# Design review: an antibody Fv against a HicA family toxin

An arginine on a helix of the target, surrounded by the antibody's heavy-chain loops, was the most distinctive residue of this site. The target was a bacterial HicA family toxin from a type II toxin-antitoxin system. All structures here were computed models, and all binding outcomes were predictions drawn from them.

Target sequence: MTEINKLLFRILRGASDNNIPFDGICHLLRKLGFQERVRGSHYIFTKEGAVEILNLQPKEGNAKVYQVKQVCQIILKYHLGDQDE

Starting Fv: VH: EVQLVESGAEVKKPGSSVKVSCKASGDGFSRALISWVRQAPGQGLEWMGGIIAKSGYTNYAQKFQGRVTITADESTSTAYMELSSLRSEDTAVYYCARDIYGLEGVSEDAYAFAVWGQGTTVTVSS VL: QSALTQPASVSGSLGQSVTISCTGSSSDIGDDNYVSWYQQHPGKAPNLMIYDSNRASGVSNRFSGSKSGNTASLTISGLQAEDEADYYCSSNRFILRSVFGGGTKLTVL

In silico complex, binder last:
Amino acid sequence: MTEINKLLFRILRGASDNNIPFDGICHLLRKLGFQERVRGSHYIFTKEGAVEILNLQPKEGNAKVYQVKQVCQIILKYHLGDQDE
Amino acid sequence: EVQLVESGAEVKKPGSSVKVSCKASGDGFSRALISWVRQAPGQGLEWMGGIIAKSGYTNYAQKFQGRVTITADESTSTAYMELSSLRSEDTAVYYCARDIYGLEGVSEDAYAFAVWGQGTTVTVSS
Amino acid sequence: QSALTQPASVSGSLGQSVTISCTGSSSDIGDDNYVSWYQQHPGKAPNLMIYDSNRASGVSNRFSGSKSGNTASLTISGLQAEDEADYYCSSNRFILRSVFGGGTKLTVL
């Protein structure tokens, strides 16, 4: 299982939400087709067809728990786990 | 100890739907990936899709997209697979399987179909 | 038509070793992908034997799994009559999709 699939499983299980590496969740979002724009310490993710704008900010190298939950909800809402790579 | 018990065999006519249940015993149902795997007579195993009950996340094999619906009920620790527009080639044994997550000594990153139901035979005949 | 290719059958004599191969694309079986292996006796549900390079609980140390390039291998040493079964490999693709090999029938002579 690839590192990104392992991270996706963690997020979708709701497991270890306080220990999700920030670089990892950004990489996952890019693999899911999000466009990344960096403004200071803020990482802004958008995707064509999605109305939400994800504004992520690291906390000591990890994603914040509420950001992990936001990413989980977006993956669910737009069925991003159903896409072939 | 984790066990999966599936509902009983079904005989269906073409064009109808079937819904198979999979009741889990033991801990860890909600965060585990529950998958459905079928096996036509004399054929190999074919992954259909899966669900994580806690998040409601589902994923389906492309072949079954639009015909299969997988759901779960955390309160009863039961997953369901519904296959619509049945054809004779859907005659198969339908297994549910729980992944290895949360089982003894296994890290949260491991993936495999660790526990299997006994299988549900679905026969589609005209 | 399976994305993972296994030989249709292999055979070996009691006490010998056999190896069953499972070959796929780099996205199915690459350096970062590990293959799981399942044993299925006639009329029974599959049983997990190997996940990544680990044996499942209760599985004999006669069973081992390995991977090189895009090929995973299940090796069964000290063949016993009870090892006669169908064997399937499986891998997990990106976006949590799973795929099985076509299966290999092991005959113990």

Binder residues are marked HC (heavy chain) or LC (light chain) and numbered sequentially along each chain. At the start, the HC loops met that arginine, Arg13, and its target neighbours Phe9, Arg10 and Leu12. The LC loops reached toward both ends of the target chain.

## HC L33F

HC Leu33, in CDR-H1, rested against target Phe9. The mutation to phenylalanine was predicted to be affinity-neutral, and the starting design remained the current lead. The new ring gave up Phe9 and only grazed target Arg13, which suggested that the leucine's contact brought little net benefit.

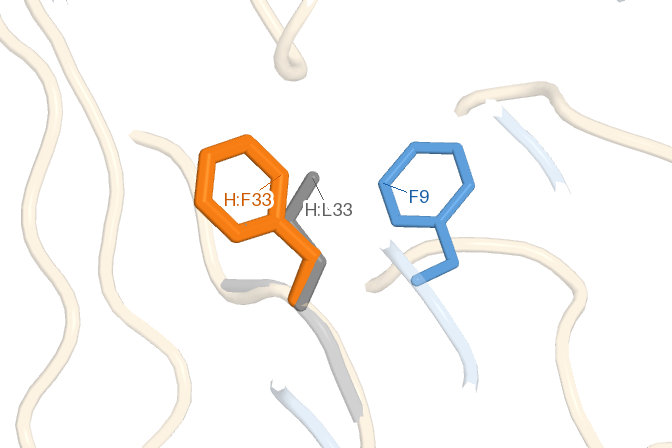
HC L33F beside target Phe9, with the old side chain in gray, the new one in orange and the target in blue. Each close-up shows one of several predicted models, with close polar atoms joined by dashes; a bond that most other predictions lack is treated as absent in the text.

## LC L96Y

LC Leu96, in CDR-L3, lay against target Phe9 and Leu12. With tyrosine in its place, the binder roughly matched the current lead in predicted affinity, and leucine was kept. The tyrosine preserved that packing, reached target Arg13, and formed hydrogen bonds to Arg13 and the Phe9 backbone. The cost of burying a polar hydroxyl may have offset these additions.

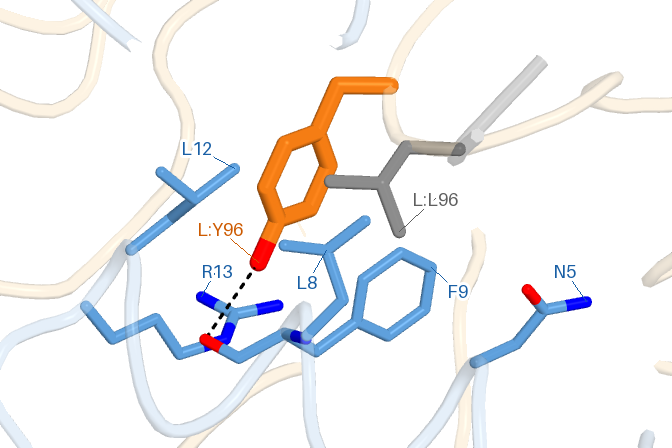
LC L96Y with target Asn5, Leu8, Phe9, Leu12 and Arg13.

## HC I52M

HC Ile52, in CDR-H2, sat against target Leu12 and Arg13. The methionine variant was predicted to bind far less strongly and was dropped. Its modelled placement was too uncertain for new contacts to be described. One possibility was that the compact, branched isoleucine supplied a shape that a long, flexible methionine could not hold.

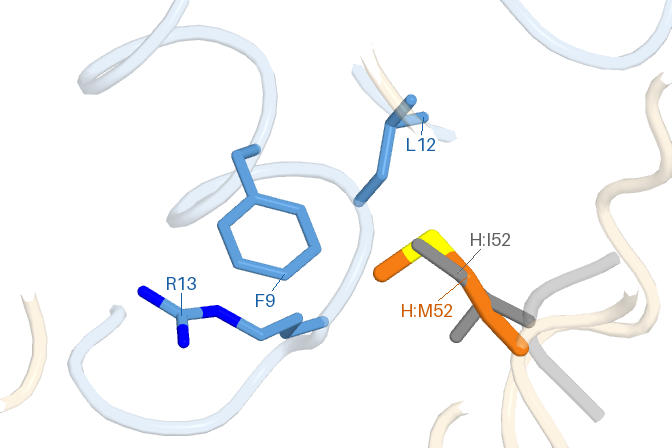
HC I52M with target Phe9, Leu12 and Arg13.

## LC F94G

LC Phe94, in CDR-L3, touched target Ile4, Asn5, Lys31 and Leu32. The change to glycine seemed to help predicted binding, and this variant became the current lead.

Glycine merely brushed target Asn5, but CDR-H2 gained packing: HC Ile52 on target Phe9, HC Lys54 on Arg13 and HC Ser55 on Leu12. HC Glu108 lost its packing against target Arg10. Removing the bulky ring may have let the Fv settle more comfortably against the helix.

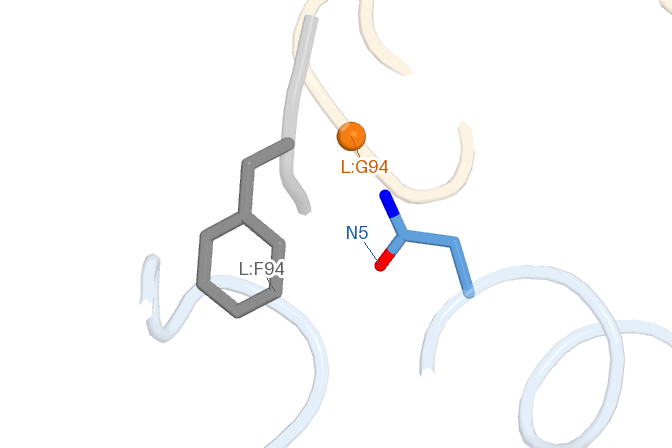
LC F94G near target Asn5, with the old binder laid onto the new pose.

## HC S55T

HC Ser55, in CDR-H2, touched target Leu12 and hydrogen-bonded to its backbone. Threonine was computed to be affinity-neutral and was not carried forward. It kept these interactions and added packing against target Arg13 and Cys72, while HC Leu33 and HC Ile52 lost contact with target Phe9. The shared hydroxyl probably did the same job in both residues, with gains and losses elsewhere balancing out.

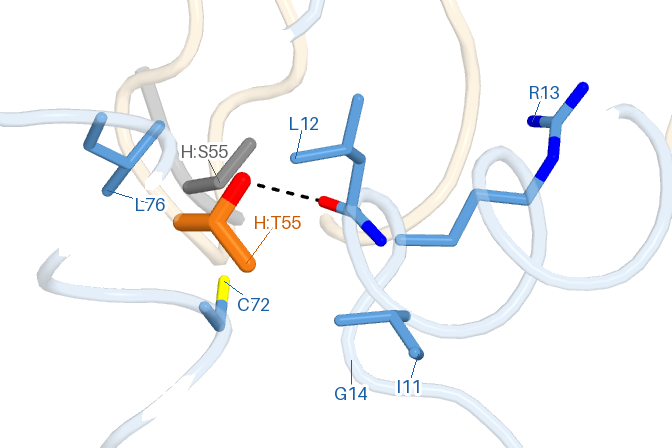
HC S55T with target residues including Leu12, Arg13, Cys72 and Leu76.

## HC D99S

HC Asp99, in CDR-H3, formed a salt bridge with target Arg13. With serine there, the binder was predicted to fall far short of the current lead. Serine made no stable target contact and the pose shifted. HC Arg31 lost the hydrogen bond from its backbone to Arg13, although HC Tyr101 gained one to the same arginine. A neutral hydrogen bond was apparently a poor substitute for the charge pair.

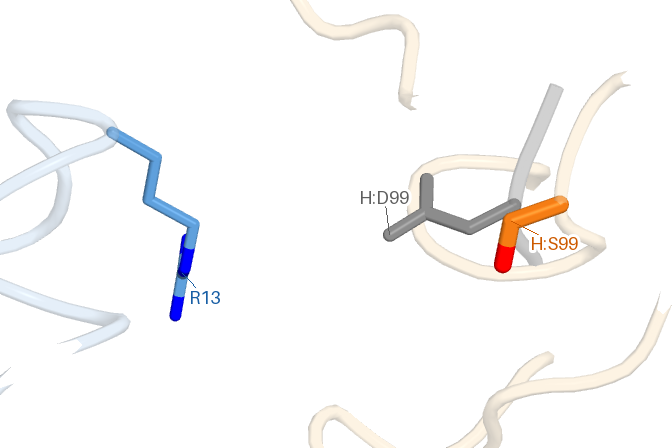
HC D99S with target Arg13.

## LC G94V

LC Gly94 of the current lead made only glancing contact with target Asn5. The valine variant was expected to bind less strongly, so glycine stayed. Valine leaned against target Gln83 and Asp84, placing a hydrophobic group beside polar, solvent-loving side chains. That mismatch, or the restriction a branched residue puts on a loop, could have accounted for the decline.

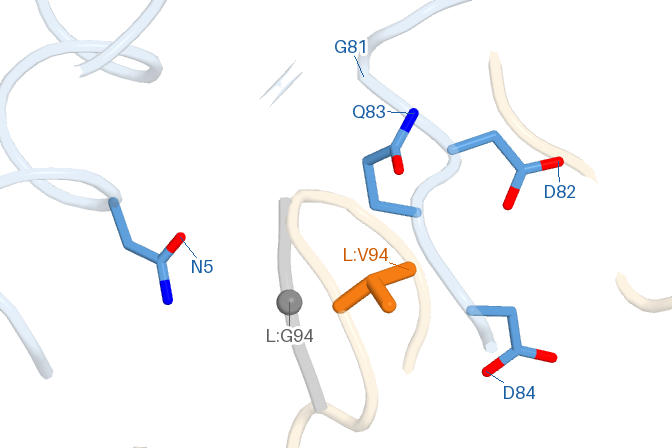
LC G94V with target Asn5 and the stretch from Gly81 to Asp84.

## HC Y57H

HC Tyr57, in CDR-H2, packed against target Leu12, Leu76, His79 and Gly81, and hydrogen-bonded to the backbone of Gly81 and Asp82. The change to histidine appeared to hurt predicted binding badly. Histidine retained only the packing with Leu12 and Gly81, and elsewhere HC Tyr111 lost target Met1. The smaller, more polar ring probably could not span the leucine patch and reach the loop backbone.

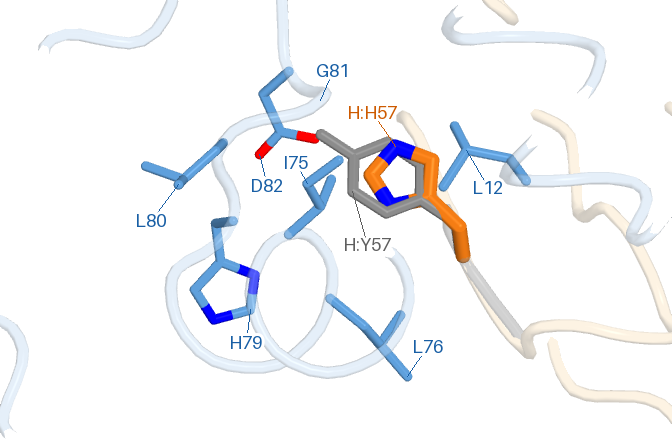
HC Y57H with target Leu12, Ile75, Leu76 and His79 through Asp82.

## LC G94N

LC Gly94, scarcely in touch with target Asn5, was next replaced by asparagine. The prediction was affinity-neutral, and the current lead kept glycine. Asparagine hydrogen-bonded to the backbone of target Gln83, while HC Tyr57 traded its contacts with target Gly81 for a bond to the Leu80 backbone. Since phenylalanine and valine had both ranked below glycine, the position seemed to accept a polar side chain more readily than a hydrophobic one.

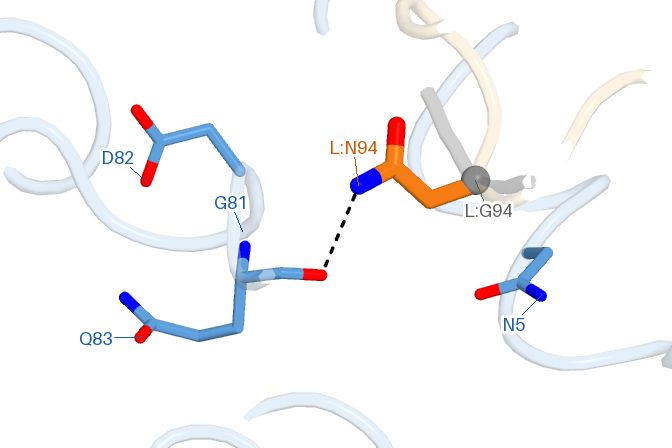
LC G94N with target Asn5, Gly81, Asp82 and Gln83.

## HC D99W

HC Asp99, the salt-bridge partner of target Arg13, was mutated to tryptophan. In the prediction, this binder underperformed the current lead by a wide margin. The indole found no lasting contact, the HC Arg31 backbone again lost its bond to Arg13, and LC Asp32 and LC Tyr34 lost packing on target Thr2 and Met1, respectively. A small and a large replacement had now both fared poorly, pointing to the missing negative charge as the likely common cause.

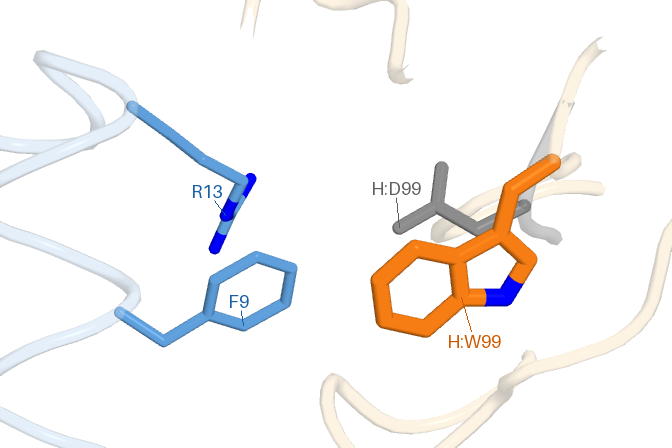
HC D99W with target Phe9 and Arg13.

## HC Y57L

HC Tyr57, which linked the target's leucine patch to the backbone of Gly81 and Asp82, was changed to leucine. This variant was modelled as binding much less strongly, and tyrosine was retained. Leucine still touched target Leu12 and Leu76 but lost the loop contacts, including the hydrogen bonds. Taken with the histidine result, this suggested that the site needed tyrosine's combination of a broad ring and a far-reaching hydroxyl.

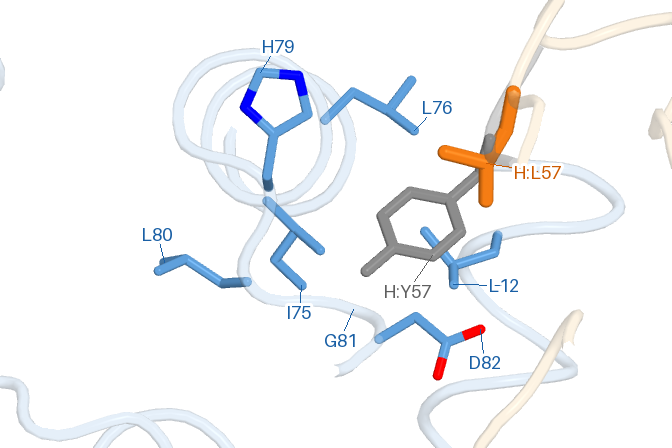
HC Y57L with target Leu12, Ile75, Leu76 and His79 through Asp82.

## LC N92L

LC Asn92, in CDR-L3, only skimmed target Met1. The change to leucine seemed to improve predicted binding, making LC N92L/F94G the current lead.

Leucine packed against target Met1 and Asn5. Elsewhere, HC Asp109 gained a salt bridge to target Arg10, HC Glu108 a hydrogen bond to Ser16, and LC Asn33 a contact with Thr2, while HC Lys54 left Arg13. A nonpolar side chain plausibly suited the methionine better than an amide had.

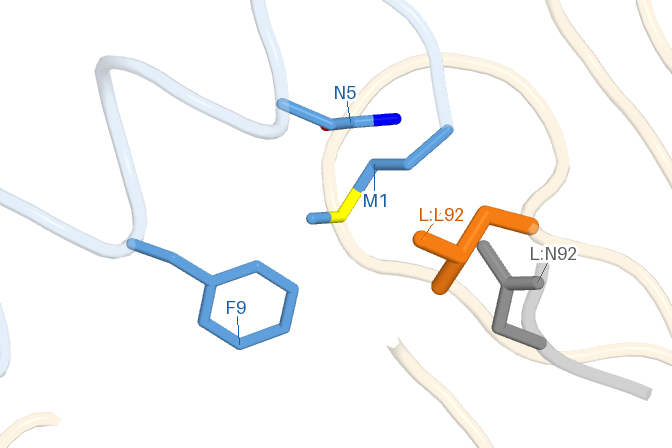
LC N92L with target Met1, Asn5 and Phe9.

## HC L33A

HC Leu33, still against target Phe9, was shortened to alanine. The mutation was predicted to be affinity-enhancing, and it joined LC N92L/F94G in the current lead.

Alanine itself hardly reached target Arg13, but HC Arg31 and HC Lys54 now packed against that arginine, and HC Tyr57 against target His79. Hydrogen bonds from HC Arg31 to the Arg13 backbone and from HC Glu108 to target Ser16 were lost. Leucine and phenylalanine had ranked alike, so both may have occupied space that the neighbouring loops could use better.

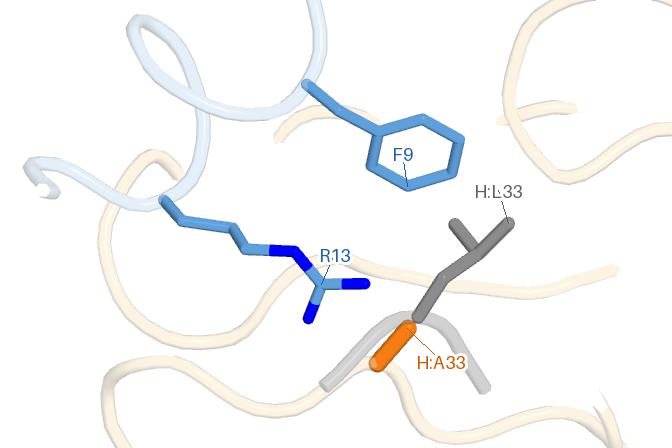
HC L33A with target Phe9 and Arg13.

## HC N59F

HC Asn59, in CDR-H2, had only marginal contact with target His79 and Asp82. With phenylalanine in place, predicted binding fell far below that of the current lead, and asparagine stayed. The ring just grazed Asp82, and LC Ile95 lost its packing on target Asn5 and Phe9, although other contacts were gained. The local contacts did not explain so large a drop; the added bulk may have disturbed CDR-L3.

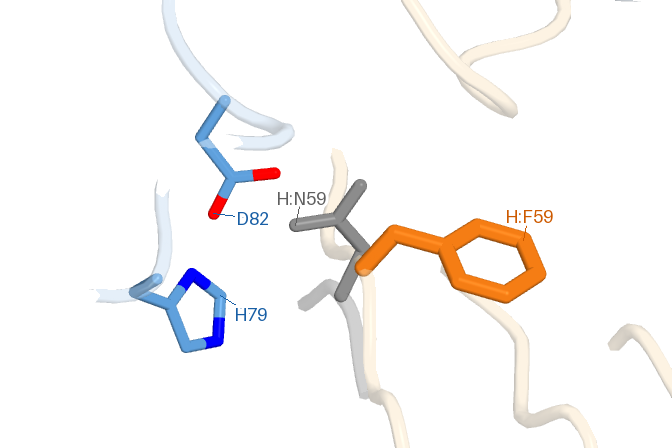
HC N59F with target His79 and Asp82.

## LC Y34W

LC Tyr34, in CDR-L1, lay against target Met1. The tryptophan variant was predicted to bind about as strongly and was not adopted. Tryptophan made the same contact, and LC Leu92 gained one with target Phe9. Either aromatic face seemed sufficient for the methionine.

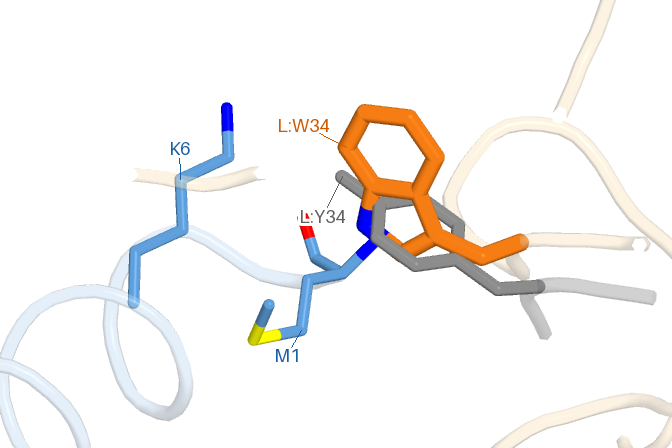
LC Y34W with target Met1 and Lys6.

## HC L33A with LC N92L/F94G

The best design overall combined HC L33A with LC N92L/F94G. It was predicted to bind far better than the starting Fv, and its interface was modelled with confidence.

Final Fv: VH: EVQLVESGAEVKKPGSSVKVSCKASGDGFSRAAISWVRQAPGQGLEWMGGIIAKSGYTNYAQKFQGRVTITADESTSTAYMELSSLRSEDTAVYYCARDIYGLEGVSEDAYAFAVWGQGTTVTVSS VL: QSALTQPASVSGSLGQSVTISCTGSSSDIGDDNYVSWYQQHPGKAPNLMIYDSNRASGVSNRFSGSKSGNTASLTISGLQAEDEADYYCSSLRGILRSVFGGGTKLTVL

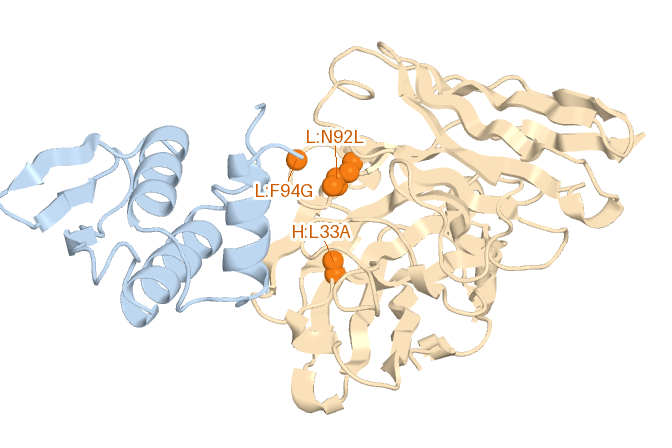
The whole final complex, with the target in pale blue, the binder in pale orange and the side chains that differ from the start as orange spheres.

## What the target wanted from a binder

The predictions favored an interface built around target Arg13 and the hydrophobic surface beside it. HC Asp99 supplied the negative charge for the arginine, and HC Ile52 laid a branched side chain across target Phe9, Leu12 and Arg13. HC Tyr57 covered target Leu12 and Leu76 while hydrogen-bonding to the loop backbone. Every replacement tried at these three binder positions carried a large predicted cost.

Around that core, the models preferred a small residue at HC 33, glycine or polar asparagine at LC 94, and hydrophobic leucine at LC 92, although that leucine's direct contacts varied between models. They accepted serine or threonine at HC 55, leucine or tyrosine at LC 96, and tyrosine or tryptophan at LC 34.

The choices to avoid were a neutral residue at HC 99, a shorter side chain at HC 57, methionine at HC 52, phenylalanine at HC 59 and hydrophobic bulk at LC 94. Extra contacts alone were a poor guide: at HC 33 and LC 94, predicted binding improved when a side chain that touched the target was cut back.